# Side-chain replacements in a minibinder against a Chloroflexota HAD family phosphatase

The starting design was an 83-residue helical minibinder that laid its second helix across a mostly helical surface of its target, a HAD family phosphatase from Chloroflexota.

Target sequence: MSEARPLPPIALDPEGVVFDMDGVLCDSEPLWAAARFAVAEAVGSSITEEDFHAFYGSNTAQWSAGMAKLFGHPDPAEIARLTVEHLLNAYKSGAIRPISSGVAALRRAAARGPVAVASGSPRVVIGTVLELLGLASVVREYVSCDEVTAGKPLPDVYLEACRRIGITPSRSLAIEDSLAGARAGKAAGMTVVLVPLDGAPSSAGAEEFADVILKSLDELPLTPRPEQAASS

Starting binder sequence: GIIELLKAILATLDKIMATLKAIAKALKAIIDAIENSEDPNSDDNKAKRKQTIQLETQVFELITETSRAQDKTRRRLREEEAQ

Predicted complex (target, then binder):
Amino acid sequence: MSEARPLPPIALDPEGVVFDMDGVLCDSEPLWAAARFAVAEAVGSSITEEDFHAFYGSNTAQWSAGMAKLFGHPDPAEIARLTVEHLLNAYKSGAIRPISSGVAALRRAAARGPVAVASGSPRVVIGTVLELLGLASVVREYVSCDEVTAGKPLPDVYLEACRRIGITPSRSLAIEDSLAGARAGKAAGMTVVLVPLDGAPSSAGAEEFADVILKSLDELPLTPRPEQAASS
Amino acid sequence: GIIELLKAILATLDKIMATLKAIAKALKAIIDAIENSEDPNSDDNKAKRKQTIQLETQVFELITETSRAQDKTRRRLREEEAQ
């Protein structure tokens, strides 16, 4: 019987795991696109889908400034507020699109050791998504790119996530679907596990920065390890 | 030819876009009316608001896809006209 190519040792026994949210735990880009068009309509701007490509990976300050400029609107903070409000309303109405393999992988990782989420989304959005996915009780910490100096592809959000849950980047996994995220995890010195979305522009070229490429996170075992109970 | 076909496709996509935006505007008006009602948080109004937001989200997703089709058609038309 031929055997599948083995995963590297660190992927089988990581110290901890930091998950991206968008494209890993939920398929959120359609809702982000809808929110951007809804705000454009609300402020009377006429735009195209291609106009938004420059905002991938941006933090709130960056994408709201870009959108305000694109719309000819004087107030980036108002653009951010309207966009996040529309997005949160859509999520709370039940429009969330979970990625079941990602959710399951996070639960397996949490049963083994520390888990965090590191996302380009605003903190309130991350918290809402984790609550709606039933993950709020198992994710020890989450970090928005808004809480660090720079968003992906810079490593800041991954380094901060590792620090908050007390794990060493070089002994830990970053789970990503995108080029910007894969670069961020690599720059943080982490082992990057890539689960790309076929045909998605945000995933193009990400393989160069991946240590492991999977079709599904179901392929990442993260089996419970026998360890003595810690005193905490 | 191909240029005339692409122009016809784009004209059709523009009509679809206008219709979708009119629907989105109507759904927004329904949401606003619920929020401005005497009892916006009644069980009936909460359910209606939730359902209307779901429809609005679907409509904006269709707007997004229509915009992608318009962009693709415009790009192909520019390429054909340059030849």
């Amino acid at each position: 019987m031929s055997e599948a190519r083995p995963l590297p040792p660190i992927a089988l026994d990581p110290e901890g795991v930091v998950f991206d949210m968008d494209g890993v735990l939920c398929d959120s880009e359609p809702l982000w696109a809808a929110a951007r068009f809804a705000v454009a309509e609300a402020v009377g701007s006429s735009i195209t889908e291609e106009d938004f490509h420059a905002f991938y990976g941006s933090n709130t300050a960056q994408w709201s400034a870009g959108m305000a400029k694109l719309f000819g609107h004087p107030d980036p903070a108002e653009i951010a507020r309207l966009t996040v409000e529309h997005l949160l309303n859509a999520y709370k109405s039940g429009a969330i699109r979970p990625i079941s393999s990602g959710v399951a992988a996070l639960r397996r990782a949490a049963a083994r050791g520390p888990v965090a989420v590191a996302s380009g989304s605003p903190r309130v959005v991350i918290g809402t998504v984790l609550e709606l996915l039933g993950l709020a009780s198992v994710v020890r910490e989450y970090v928005s790119c808004d809480e660090v100096t720079a968003g992906k592809p810079l490593p800041d959000v991954y380094l901060e996530a590792c620090r908050r849950i007390g794990i060493t980047p070089s002994r830990s996994l970053a789970i990503e679907d995108s080029l910007a995220g894969a670069r961020a995890g690599k720059a943080a010195g982490m082992t990057v596990v890539l689960v790309p979305l076929d045909g998605a522009p945000s995933s193009a070229g990400a393989e160069e920065f991946a240590d492991v490429i999977l079709k599904s996170l179901d392929e990442l075992p993260l089996t419970p390890r026998p360890e003595q109970a810690a005193s905490s | 030819g191909i240029i005339e076909l692409l122009k016809a496709i784009l004209a059709t996509l523009d009509k679809i876009m206008a219709t979708l935006k009119a629907i989105a505007k109507a759904l927004k008006a329904i949401i606003d009316a619920i929020e401005n009602s005497e009892d916006p948080n009644s069980d009936d109004n909460k359910a209606k608001r939730k359902q209307t937001i779901q429809l609005e989200t679907q409509v904006f997703e269709l707007i997004t896809e229509t915009s992608r089709a318009q962009d693709k058609t415009r790009r192909r038309l520019r390429e054909e006209e340059a030849q």

In the middle of the interface, binder residues F60, I63, T64 and S67 gathered around target F37, with F60 also reaching target A34, A38, E41 and H86. At one end, binder K50, I53, Q54 and T57 rested against the patch formed by target N89, A90 and S93. At the other, binder R68, D71 and R75 faced the acidic target residues E49 and E50. Salt bridges also joined binder E61 to target R97 and binder K21, on the first helix, to target E41.

Every structure and binding effect described here was predicted by computation, not measured. Each trial was made on the baseline, the best design up to that point, and compared with it. All replacements were in the binder.

## 1. Positions 57 and 71

Replacing T with I at position 57 and D with K at position 71 gave a poorer predicted binder. In the baseline, T57 lay against target A90, while D71 hydrogen-bonded to the backbone of target E50 despite their like charges. The variant could not be placed reliably on the target, so its contacts offered no explanation, and neither replacement could be singled out. The starting design remained the baseline.

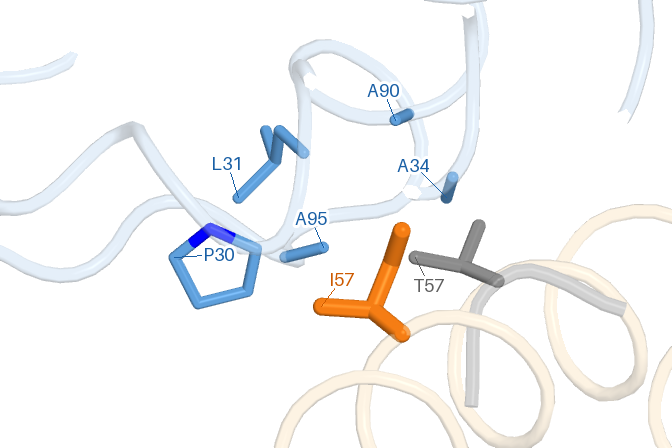
T to I at position 57 near target P30, L31, A34, A90 and A95, with the old side chain in gray, the new one in orange and target residues in blue. In every panel, a dashed line is a polar contact in that particular model; the text counts only contacts that most of the models share.

## 2. Positions 50 and 71

Together, K to N at position 50 and D to M at position 71 were expected to hurt binding. K50 had leaned on target S93, and D71 on target E50. Asparagine has less reach than lysine, and methionine cannot reproduce the hydrogen bonding of aspartate. Either difference may have mattered, but the modelled arrangement was too uncertain to tell, and both replacements were dropped.

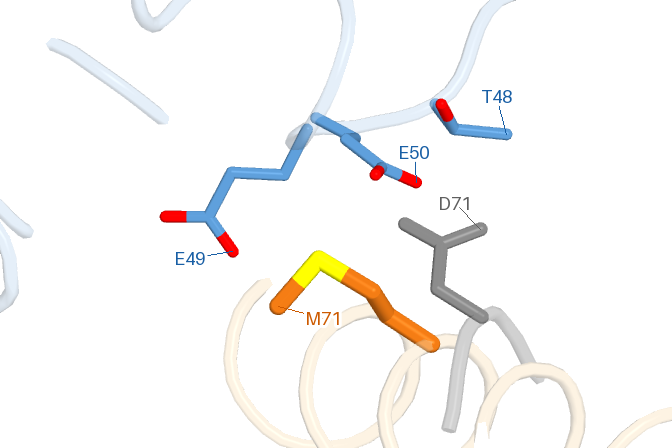
D to M at position 71, beside target T48, E49 and E50.

## 3. Position 61

The single replacement E to I at position 61 produced a far better predicted binder. The glutamate's salt bridge with target R97 gave way to contact between the isoleucine and target P30. A plausible reading is that covering the nonpolar proline ring was worth more than the ion pair, whose partners must shed favorable interactions with water in order to meet. I61 entered the baseline.

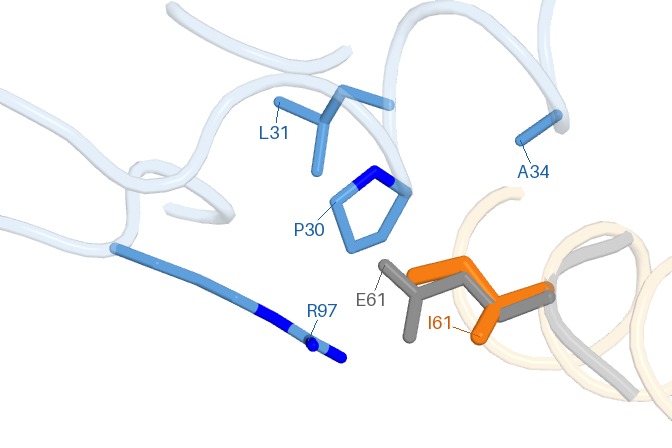
E to I at position 61, with target P30, L31, A34 and R97.

## 4. Positions 60 and 68

With F to A at position 60 and R to E at position 68, the design became a far poorer predicted binder. F60 had covered target A34, F37, A38 and E41, and R68 had formed a salt bridge with target E49. No dependable complex emerged for the variant. Removing the ring presumably left a gap, while reversing the charge risked repulsion from target E49, but the two costs could not be separated. The baseline was unchanged.

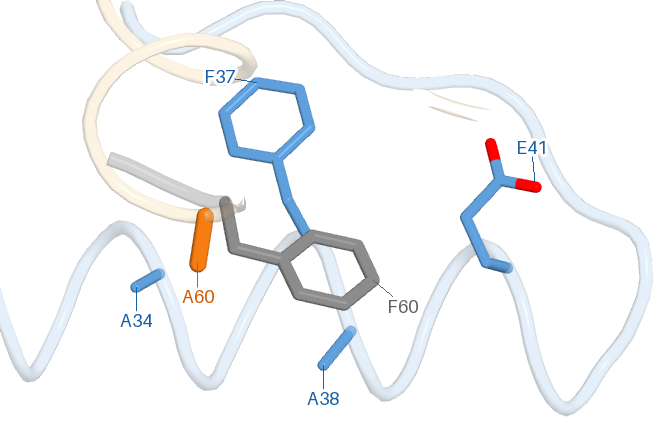
F to A at position 60, with the variant laid onto the earlier design's pose beside target A34, F37, A38 and E41.

## 5. Position 57

Made alone, T to I at position 57 was expected to hurt binding severely. Threonine had sat against target A90, whereas the isoleucine variant had no well-defined position on the target. Both side chains branch close to the backbone, but isoleucine is larger and lacks the hydroxyl, suggesting that this site either had little spare room or favored some polarity. T57 was retained.

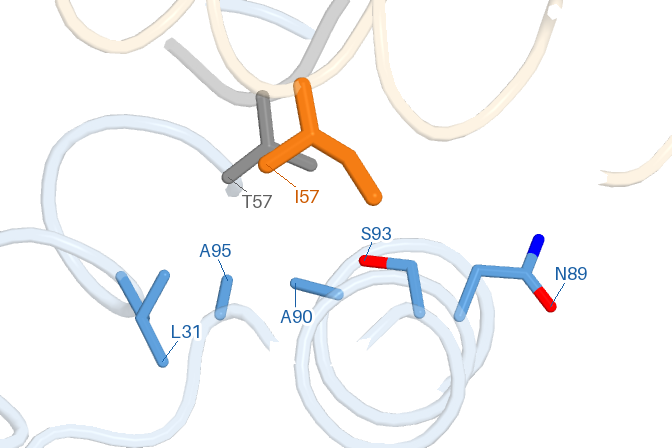
T to I at position 57, among target L31, N89, A90, S93 and A95.

## 6. Positions 53 and 60

This trial combined I to M at position 53 with F to M at position 60, and the result was a much poorer predicted binder. I53 had contacted target N89 and S93, and F60 the helix bearing target F37. The variant's placement was uncertain. Since methionine is also nonpolar, the loss hinted that shape or rigidity mattered at one or both sites. Neither replacement was kept.

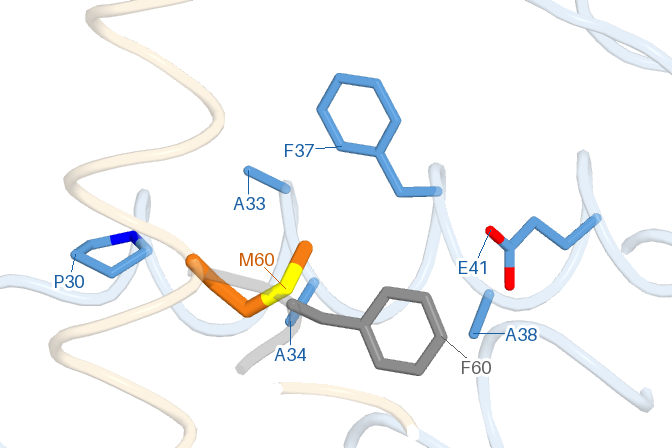
F to M at position 60, facing target P30, A33, A34, F37, A38 and E41.

## 7. Positions 25 and 64

The pairing of K to R at position 25 with T to A at position 64 was expected to help. On the binder's first helix, K25 had made no lasting contact, but R25 formed a salt bridge with target E41. A64 preserved the threonine's contacts with target A33 and F37. The gain could have come from the added ion pair, from removing a hydroxyl beside a nonpolar surface, or from both. Both replacements were carried forward.

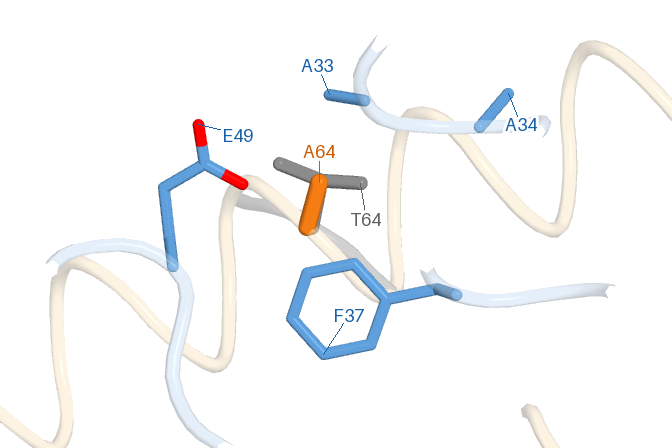
T to A at position 64, next to target A33, A34, F37 and E49.

## 8. Position 71

Changing D to R at position 71 made the design a poorer predicted binder. D71 had touched target T48 and hydrogen-bonded to the backbone of target E50, close to that residue's negative charge. R71 instead formed a salt bridge with target E50, while binder R75 lost its own bridge to the same residue. The new arginine thus appeared to displace an ion pair rather than add one, and it may have crowded positive charge between binder R68 and R75. The baseline kept D71.

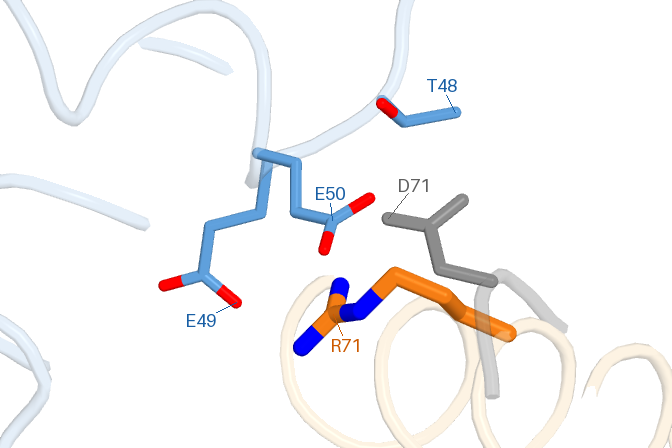
D to R at position 71, opposite target T48, E49 and E50.

## 9. Positions 60 and 61

After F to W at position 60 and I to V at position 61, predicted binding was about the same. W60 covered target A34, F37, A38 and E41 as phenylalanine had, and V61 still met target P30. A larger aromatic ring and a smaller branched side chain were tolerated together, probably because each preserved the character of the original contact. The baseline was left as it stood.

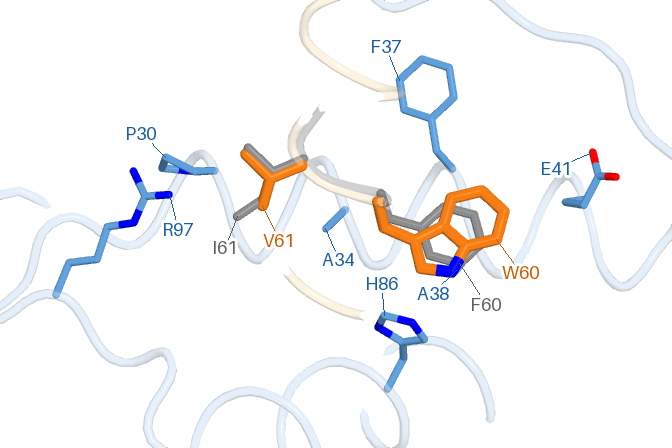
F to W at position 60 and I to V at position 61, with target P30, A34, F37, A38, E41, H86 and R97.

## 10. Positions 54 and 64

Introducing Q to L at position 54 and A to W at position 64 yielded a better predicted binder. Q54 had only grazed target S93, G94 and A95, whereas L54 settled against A95 in the target's loop. W64 kept the alanine's contacts with target A33 and F37, extended to target E29, P30 and E49, and hydrogen-bonded to E49. Binder D71 meanwhile lost contact with target T48.

Tryptophan seemed well suited to this mixed surface, offering a broad ring to the nonpolar residues and an NH group to the acidic edge, although this trial alone could not divide the credit. L54 and W64 both joined the baseline.

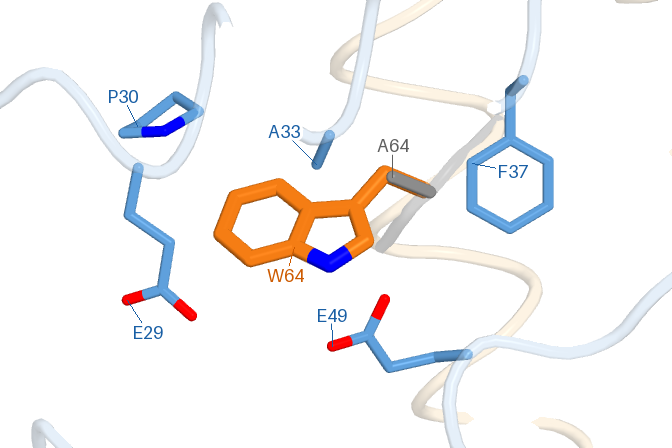
A to W at position 64, with target E29, P30, A33, F37 and E49.

## 11. Position 64

On its own, W to M at position 64 was expected to hurt. Methionine still reached target A33, F37 and E49, but lost the hydrogen bond and the contacts with target E29 and P30. A regained salt bridge between binder R68 and target E49 did not make up the difference. This comparison supported a contribution from the tryptophan itself, likely through its breadth, its hydrogen bond or both, and W64 stayed.

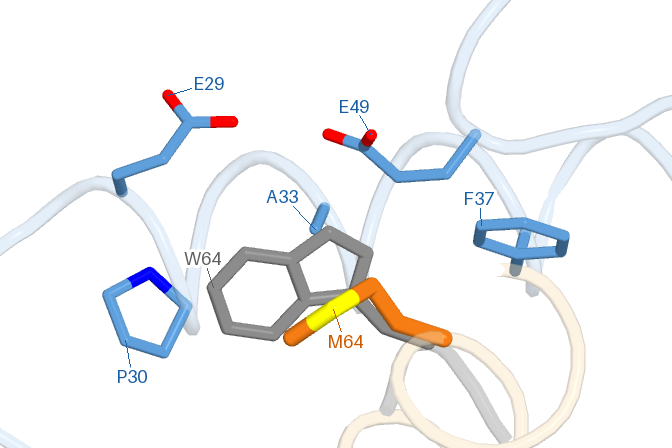
W to M at position 64, with target E29, P30, A33, F37 and E49.

## 12. Positions 53 and 54

The variant carrying I to Q at position 53 and L to Q at position 54 was a poorer predicted binder. Q53 kept the isoleucine's contact with target N89 but not with target S93. Q54 left target A95 to lie against target S93 and hydrogen-bond to its backbone. That polar interaction apparently failed to repay the lost nonpolar contact, though the share of each position was unresolved. The pair was discarded.

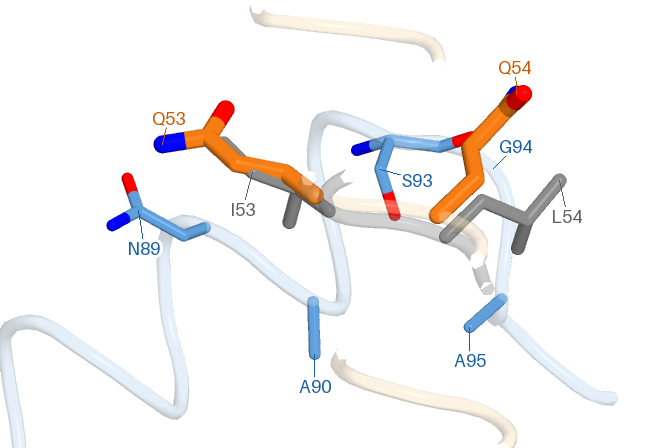
I to Q at position 53 and L to Q at position 54, along target N89, A90, S93, G94 and A95.

## 13. Positions 61 and 67

In combination, I to F at position 61 and S to N at position 67 were expected to hurt greatly. F61 reached beyond target P30 to L31 and A34. N67 kept the serine's contact with target F37 and its hydrogen bond to the backbone of target E49, and added target T48. Elsewhere, binder L54 gained contact with target S93 and G94, while binder T57 parted from target A90.

The wider contacts did not readily explain so large a loss. One or both bulkier side chains may have shifted the seating of the helix. I61 and S67 remained in the baseline.

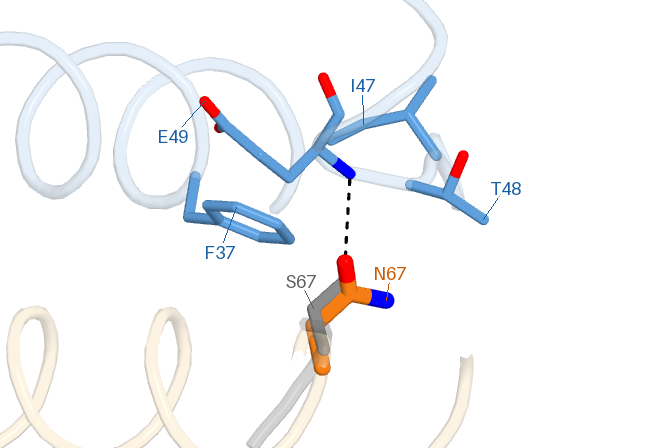
S to N at position 67, near target F37, I47, T48 and E49.

## 14. Positions 60 and 75

The replacements F to Y at position 60 and R to K at position 75 left predicted binding essentially unchanged. Y60 met the same target residues as phenylalanine, again consistent with a site that accepted different aromatic rings. K75 lost the arginine's salt bridge with target E50 and found no stable partner, which suggested that the bridge was dispensable, unless the tyrosine offset its loss. Neither replacement was adopted.

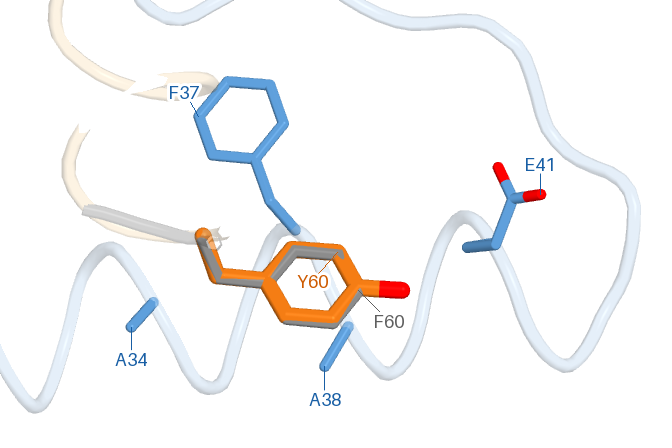
F to Y at position 60, against target A34, F37, A38 and E41.

## 15. Position 71

Going from D to G at position 71 was expected neither to help nor to hurt appreciably. Glycine only brushed target E50, giving up the aspartate's backbone hydrogen bond but also removing the close approach of like charges. Binder W64 lost its hydrogen bond to target E49 as well. Relief of repulsion may have balanced these losses, or the bonds may have contributed little. The baseline did not change.

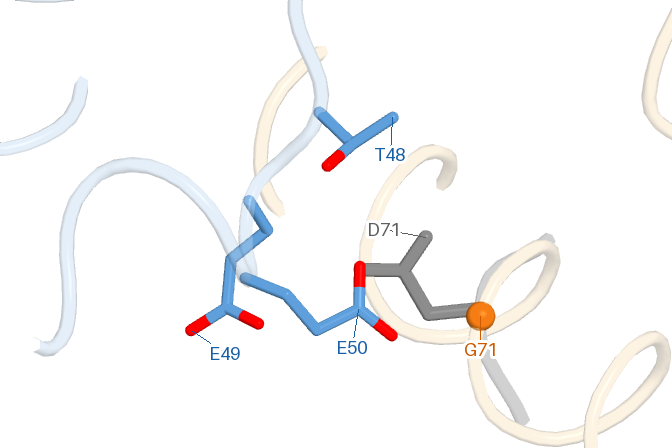
D to G at position 71, beside target T48, E49 and E50.

## 16. Positions 21 and 54

A design with K to R at position 21 and L to F at position 54 was a comparable predicted binder. R21 kept the salt bridge with target E41, though not the lysine's close packing. F54 spread over target S93 and G94 as well as A95, and binder T57 also gained contact with target A95. Broader coverage of this loop brought no net advantage in this pairing, and the replacements were not carried forward.

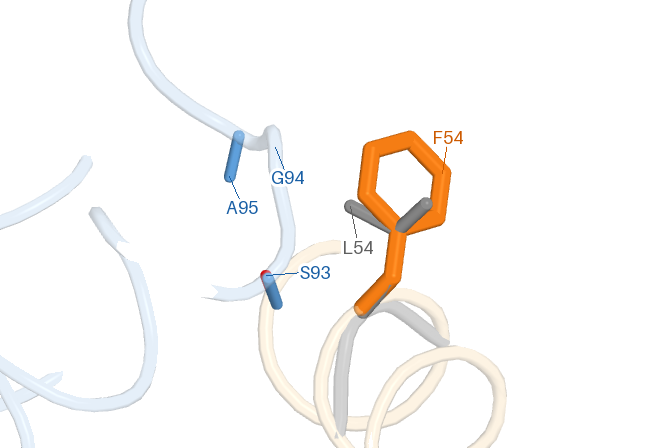
L to F at position 54, over target S93, G94 and A95.

## The final design and the target's preferences

The best design was the baseline established in trial 10, which differed from the start by R25, L54, I61 and W64. It was a far better predicted binder than the starting design, and its interface was modelled with confidence.

Final binder sequence: GIIELLKAILATLDKIMATLKAIARALKAIIDAIENSEDPNSDDNKAKRKQTILLETQVFILIWETSRAQDKTRRRLREEEAQ

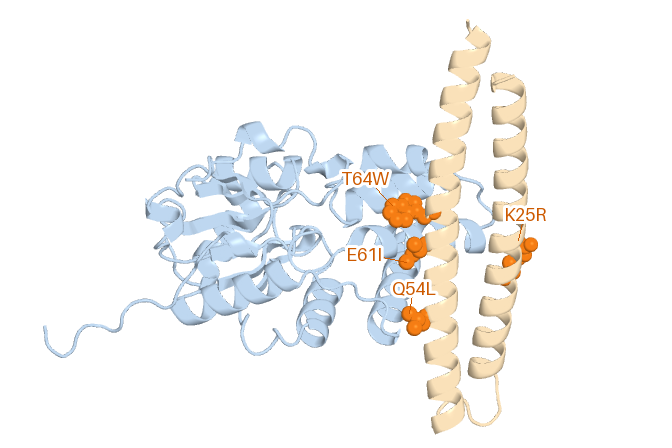
The whole final complex, with the target in pale blue, the binder in pale orange and the side chains that differ from the start as orange spheres.

The predictions favored a nonpolar core on the binder's second helix, covering the target surface from P30 to A38. Binder position 61 gave the clearest single gain, with isoleucine against target P30, and valine was tolerated there alongside W60. Position 64 favored tryptophan over methionine. At position 60, designs with F, W or Y fared alike, whereas those with A or M, each carrying a second replacement, fared far worse.

Toward target N89 to A95, the favored arrangement was nonpolar side chains at binder positions 53 and 54, with the small threonine at 57. Evidence for the peripheral charges was weaker. Binder K21 paired with target E41, but the bridge from binder R25 was not among the final contacts, and designs lacking D71 or R75 could match the baseline.

The predictions argued against glutamate at binder position 61, isoleucine at 57, arginine at 71, and enlarging 61 and 67 together to F and N. Overall, they favored a close fit of aromatic and branched side chains around target P30 and F37 over simply adding bulk or matching every target charge.